# Fitting a helical minibinder to a bacterial methyltransferase

This site on bacterial methylated-DNA--protein-cysteine methyltransferase mixes aliphatic side chains with charged and polar ones, spread over strands, a helix and loops. A binder has to cover the greasy parts while compensating any polar groups it takes out of water. Every verdict on binding here comes from a predicted interface, and the structures too are computed rather than measured.

Target sequence: MSKLLLSKSIQTKIGPMIAMATSEALVLLEFHDRTILEYELKELQQRYGYKIEAGSNGVLDSIQAELDAYFEGKLTRFETPLALPAMPFQKQIWSVLQEIPYGETRTYGGIARDLGKPNSSRAVGAANGQNRIAIVIPCHRVIGADGALTGYGGGKHRKRYLLDLEHRVAAGISESPVYHPITAQSSMF

Starting binder, a two-helix design of 65 residues: MSLEEYRENAEFYGKQVKDLLKSILETINSEKVDLPMLKAYIEIFESRVKMFEQAVKDFEKKLKQ

Predicted starting complex, target first:
Amino acid sequence: MSKLLLSKSIQTKIGPMIAMATSEALVLLEFHDRTILEYELKELQQRYGYKIEAGSNGVLDSIQAELDAYFEGKLTRFETPLALPAMPFQKQIWSVLQEIPYGETRTYGGIARDLGKPNSSRAVGAANGQNRIAIVIPCHRVIGADGALTGYGGGKHRKRYLLDLEHRVAAGISESPVYHPITAQSSMF
Amino acid sequence: MSLEEYRENAEFYGKQVKDLLKSILETINSEKVDLPMLKAYIEIFESRVKMFEQAVKDFEKKLKQ
Repeated sequence: MSKLLLSKSIQTKIGPMIAMATSEALVLLEFHDRTILEYELKELQQRYGYKIEAGSNGVLDSIQAELDAYFEGKLTRFETPLALPAMPFQKQIWSVLQEIPYGETRTYGGIARDLGKPNSSRAVGAANGQNRIAIVIPCHRVIGADGALTGYGGGKHRKRYLLDLEHRVAAGISESPVYHPITAQSSMF
Repeated sequence: MSLEEYRENAEFYGKQVKDLLKSILETINSEKVDLPMLKAYIEIFESRVKMFEQAVKDFEKKLKQ
């Protein structure tokens, strides 16, 4: 039995993403410019046996609608089913990430301590960075001990946007933040 | 953003385009060509080229200030 993934691009306020899903679960949601995207695609095919084709299904329709609502500040919990083939430690970390409430953050060290592995903050960071399902598994909610936004595969600007959006919504602020990757802050002339 | 940050951004997307082209060529040269994967790679490639073009335009505008 082949593991068929249907693949679709989703446009967001912070850039285009690619989503891949079986008929039952979302397997990948990643920015087009993510440095490890090619590795992720090869791993899904070669290690986990998926076949990838262009198309859409009910899972992809679900995540499209949820992402639209999320960026409008109208969704704080994703319900689209996820499939997370991974090594046991990655699964453990990704499960902890999913428990971080909307609008809140954790530190790498805090997660390591809660797992009873206080010397493993770098390994937590590595597993956080290997997250294949951006936004839905909220790796953007993990920050450095001093508040540093390092360690987000989608880039610091995207992490800042996501955290600001969630903070504003949690605080009852109706206005969405403005995404300024590169061009918005520079004088054009 | 500083001029250096614009330069680094353009270099980043240039590398993104280069790395994906390598994956595309590897796919074309494989014993059994995975056409659906090649189509997905081409779509991502087009997106990265547009990001690179925009990054270069932004860098050029900063240079002219």

Each variant is made from the best design so far, called the template, and compared with it.

## 1. D58H

Binder Asp58, late in helix 2, rests against target Thr183. With histidine there, the design ranks far worse and is set aside. No reliable pose emerges, so the contacts cannot tell us whether charge or shape is responsible.

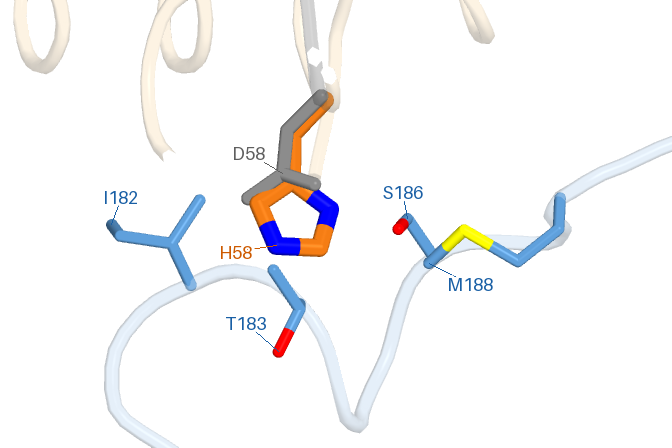
D58H overlaid on the template's pose near target Ile182 and Thr183, with the old side chain gray, the new one orange and target residues blue. These views use one predicted model apiece and draw its polar contacts as dashes; the text counts only contacts that most of the models share.

## 2. N9L/Q16E/Q65S

In binder helix 1, Asn9 touches target Ile182 and Gln16 touches target Asp33; the binder's terminal Gln65 has no regular partner. The modelled interface deteriorates sharply, and the template stays. The binder cannot be placed with confidence. Repulsion between its Glu16 and target Asp33 is plausible, though that replacement is not isolated.

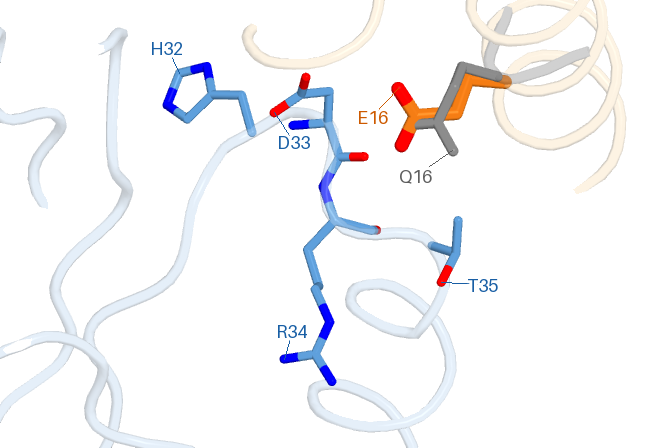
Q16E overlaid on the template's pose beside target His32 through Thr35.

## 3. Q16L

Binder Gln16, against target Asp33, now changes alone. This variant is expected to be a much stronger binder and becomes the template. Leu16 keeps that contact and adds target Thr35. Leucine probably covers the carbon atoms of this polar loop without the cost of dehydrating an amide.

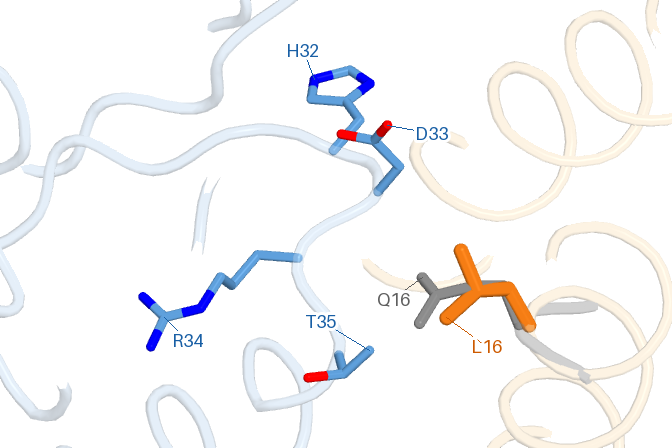
Q16L beside target His32, Asp33, Arg34 and Thr35.

## 4. N9H/F12L/L20S

Along the template's helix 1, Asn9 grazes target Ile182 and Thr183, Phe12 covers target Thr35, and Leu20 meets target Glu38. The combination ranks worse and is dropped.

Binder His9 settles against target Ile182, but the smaller Leu12 and Ser20 hardly reach their partners. Elsewhere, binder Met1 gains target Thr183 and binder Ile44 loses target Ile18. Thinner packing may outweigh the gains.

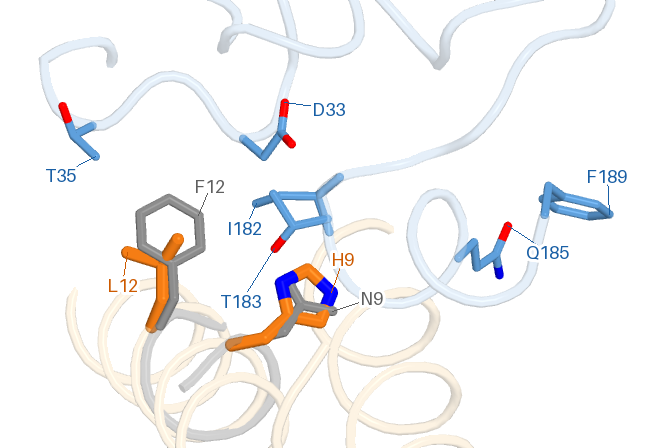
F12L and N9H with target Asp33, Thr35, Ile182 and Thr183.

## 5. L16E/D34I/I44V

Binder Leu16 lies on target Asp33 and Thr35, while Asp34, in the binder's connecting loop, hydrogen-bonds to target Gln45. Ile44 in helix 2 nestles among target Ile18, His32 and Leu37. Predicted binding is much weaker, so the template is unchanged.

The binder adopts another pose. Its Glu16 forms a salt bridge with target Arg47 but approaches the like-charged target Glu43, its Ile34 has no lasting contact, and its Val44 meets target Ile36 and Tyr39. The rearrangement cannot be pinned on one replacement.

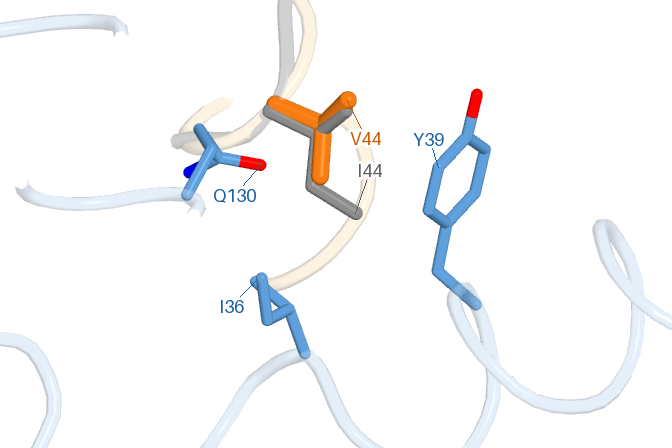
I44V near target Ile36 and Tyr39, with the template overlaid on the new pose.

## 6. L16Q/K39A/R48I

Binder Leu16 reverts to glutamine, and two positive charges leave helix 2. Lys39 touches target Ala54; Arg48 hydrogen-bonds to the backbone of target His32 and Arg34 and pairs with target Glu38. The variant ranks far worse and is discarded. It has no dependable pose. Variant 3 already favors leucine over glutamine, and losing arginine's polar network probably adds to the cost.

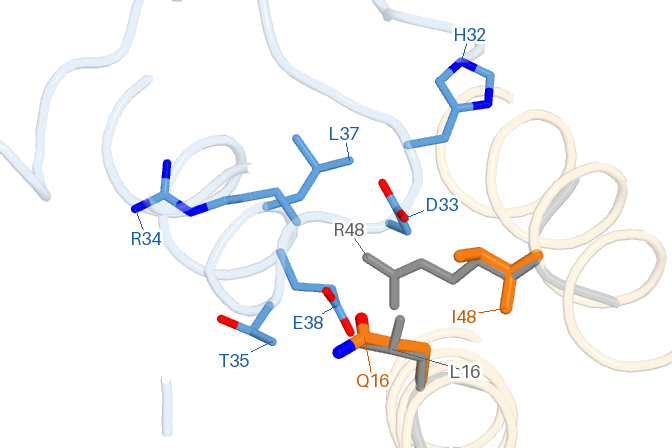
R48I and L16Q overlaid on the template's pose near target His32, Asp33, Arg34 and Glu38.

## 7. E43K

Binder Glu43, in helix 2, hydrogen-bonds to Ser9 on a target strand. Reversing the charge makes the modelled interface deteriorate greatly, so glutamate stays. Lys43 finds no stable partner, perhaps because it cannot accept a hydrogen bond from the serine hydroxyl as a carboxylate can.

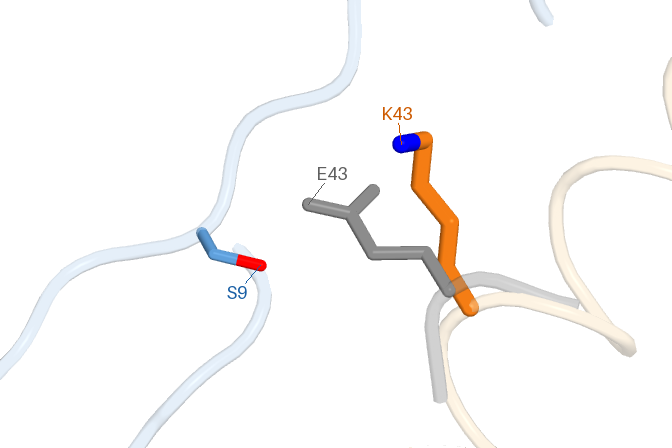
E43K beside target Ser9.

## 8. D34S/Y41H/R48N

Binder Asp34 bonds to target Gln45, Tyr41 in helix 2 leans on target Leu41, and binder Arg48 links the target's His32 loop to its Glu38. A much weaker binder is expected, and nothing is carried forward. The placement is uncertain, but all three new side chains are shorter and may fall short of the old partners.

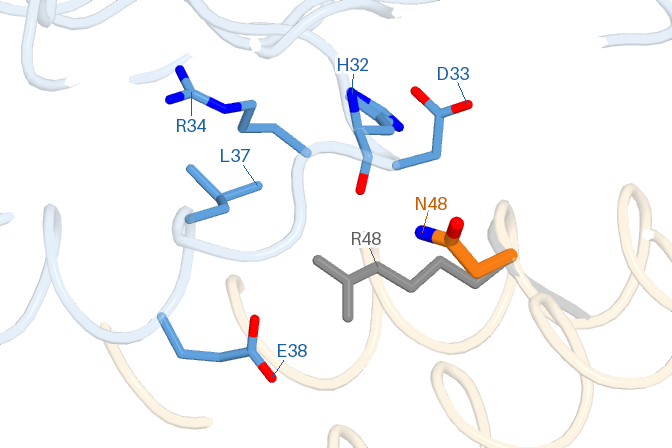
R48N overlaid on the template's pose near target His32, Arg34 and Glu38.

## 9. Y41E

Here only binder Tyr41, the partner of target Leu41, is replaced. The result ranks far worse, and tyrosine is retained. Glu41 makes no persistent contact. A carboxylate is likely a poor substitute for an aromatic face against leucine.

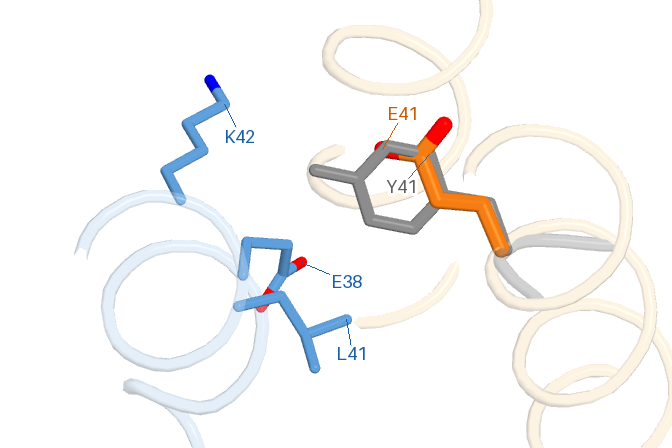
Y41E with target Glu38, Leu41 and Lys42.

## 10. E8N

Binder Glu8 sits in helix 1 without consistently touching the target. Asparagine here ranks far worse, leaving the template as it is. Asn8 has no regular partner either, so contacts do not explain the result. Altered charge or asparagine's low helix propensity might contribute.

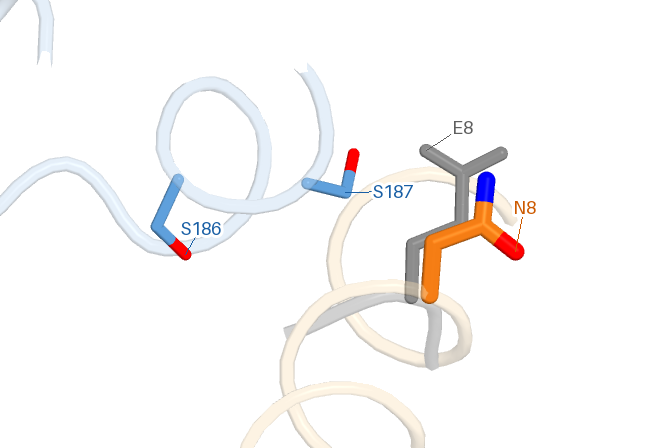
E8N with target Ser186 and Ser187.

## 11. L16F

Binder Leu16, on target Asp33 and Thr35, gives way to an aromatic ring. Binding is predicted to weaken greatly, and leucine stays. No trustworthy pose is found. Since glutamine also ranks far below leucine, this position seems to need both nonpolar character and a suitable size.

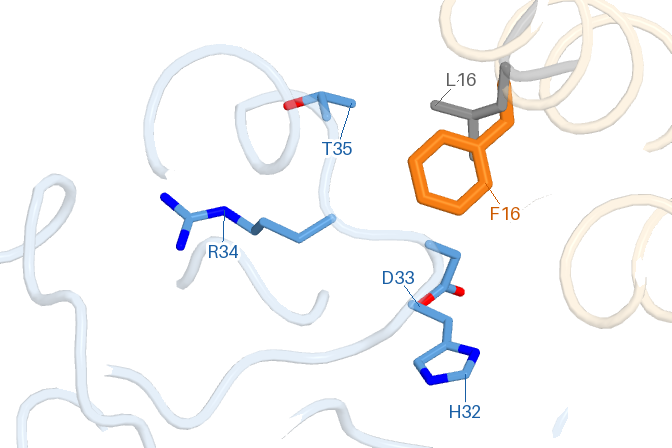
L16F overlaid on the template's pose beside target His32 through Thr35.

## 12. P36Y/R48H/D58F

In binder helix 2, Pro36 touches target Glu53, Arg48 holds the target's loop backbone and Glu38, and Asp58 brushes target Ile182. This set ranks worse and is not adopted.

The binder docks differently, with Tyr36 against target Phe89 and Lys117 and hydrogen-bonded to target Gln92. Its His48 meets target Ala126 and Gln130, and its Phe58 meets target Thr35. These contacts apparently do not make up for the original ones.

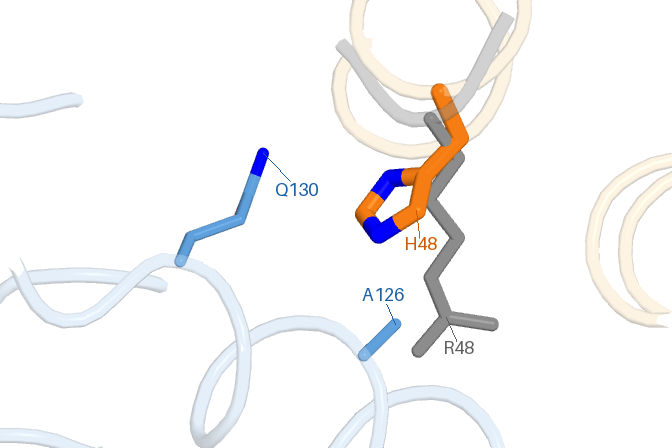
R48H near target Ala126 and Gln130, with the template overlaid on the new pose.

## 13. M1T/M37V/I44Y

Binder Met1 touches target Ile182. In helix 2, Met37 spans target Leu41, Gln45 and Ile52, and Ile44 contacts target Ile18, His32 and Leu37. The modelled interface deteriorates severely, so the template stands.

Binder Thr1 disengages and Val37 only skims target Gln45. Binder Tyr44 keeps isoleucine's partners and adds target Leu41, while binder Tyr41 gains target Glu38. The cost could lie in the lost packing or in crowding by the new ring.

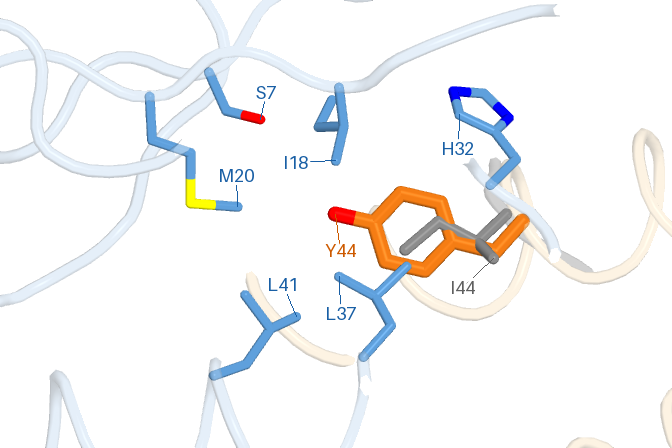
I44Y among target Ile18, Met20, His32, Leu37 and Leu41.

## 14. Y6E/P36V/Y41Q

Binder Tyr6, in helix 1, lies against target Ile182; binder Pro36 and Tyr41 meet target Glu53 and Leu41, respectively. Ranking far worse, this variant is also left behind. Val36 reaches target Ile52 as well as Glu53, but the binder's Glu6 and Gln41 lose contact. Removing aromatic packing is the likely cause, in line with variant 9.

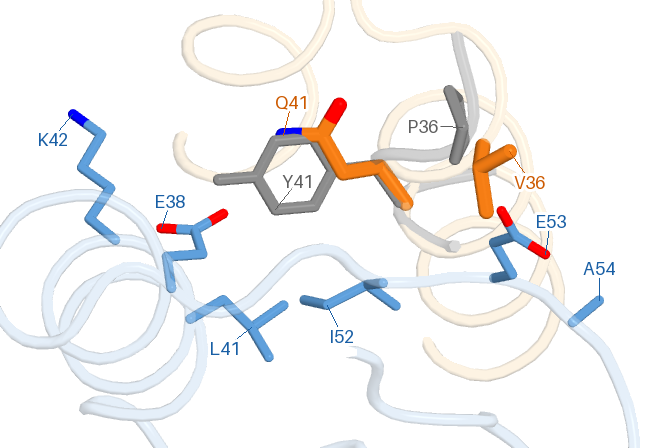
P36V and Y41Q with target Leu41, Ile52 and Glu53.

## 15. F12Q/M37I/A40I

Binder Phe12 covers target Thr35, binder Met37 spans target Leu41, Gln45 and Ile52, and Ala40 in helix 2 has no consistent partner. The modelled interface improves greatly, and all three replacements are kept.

Binder Ile40 now reaches target Ser7, Ile52 and Glu53. The binder's Ile37 retains only target Ile52, and its Gln12 just grazes target Thr35. Filling space over the target strands with Ile40 is an attractive explanation, but no variant tests it alone.

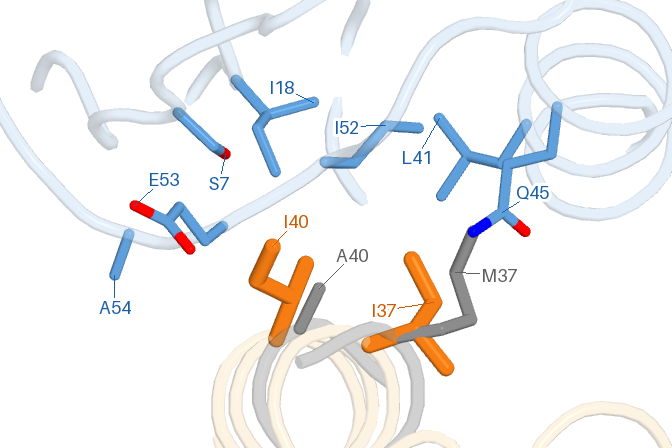
M37I and A40I with target Ser7, Leu41, Gln45, Ile52 and Glu53.

## What this target wants

The best design is variant 15, which carries F12Q/Q16L/M37I/A40I. It ranks far better than the start, and its interface is predicted with confidence.

Final sequence: MSLEEYRENAEQYGKLVKDLLKSILETINSEKVDLPILKIYIEIFESRVKMFEQAVKDFEKKLKQ

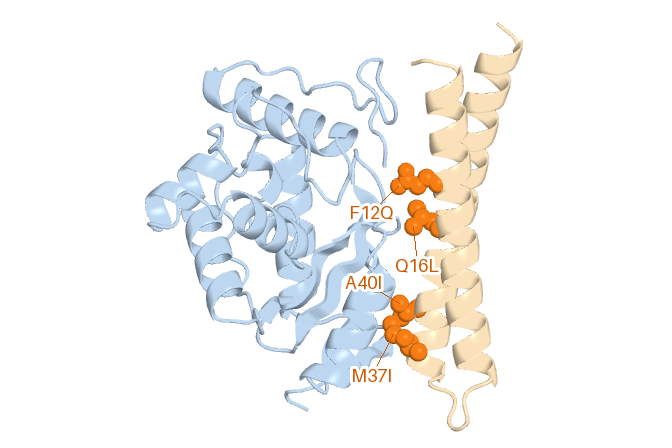
The final complex, with the target pale blue, the binder pale orange and side chains that differ from the start as orange spheres.

The predictions favor a nonpolar face on binder helix 2, with isoleucines at 37, 40 and 44 over the target patch around Ile18 and Ile52. In helix 1, they prefer leucine at 16, against target Asp33 and Thr35, to glutamine or phenylalanine. Binder Leu20 adds packing on target Glu38, and binder Met1, Tyr6 and Asn9 gather at target Ile182.

The favored polar contacts are an acceptor at binder position 43 for target Ser9, aspartate at 34 for target Gln45, and arginine at 48 for the target's loop backbone and Glu38. The last two are changed only in combinations, so their individual weight is less certain.

The predictions argue against lysine at binder position 43, glutamate in place of Tyr41, and histidine at 58. They also disfavor asparagine at 8, so even a position without a steady contact may not be free to change.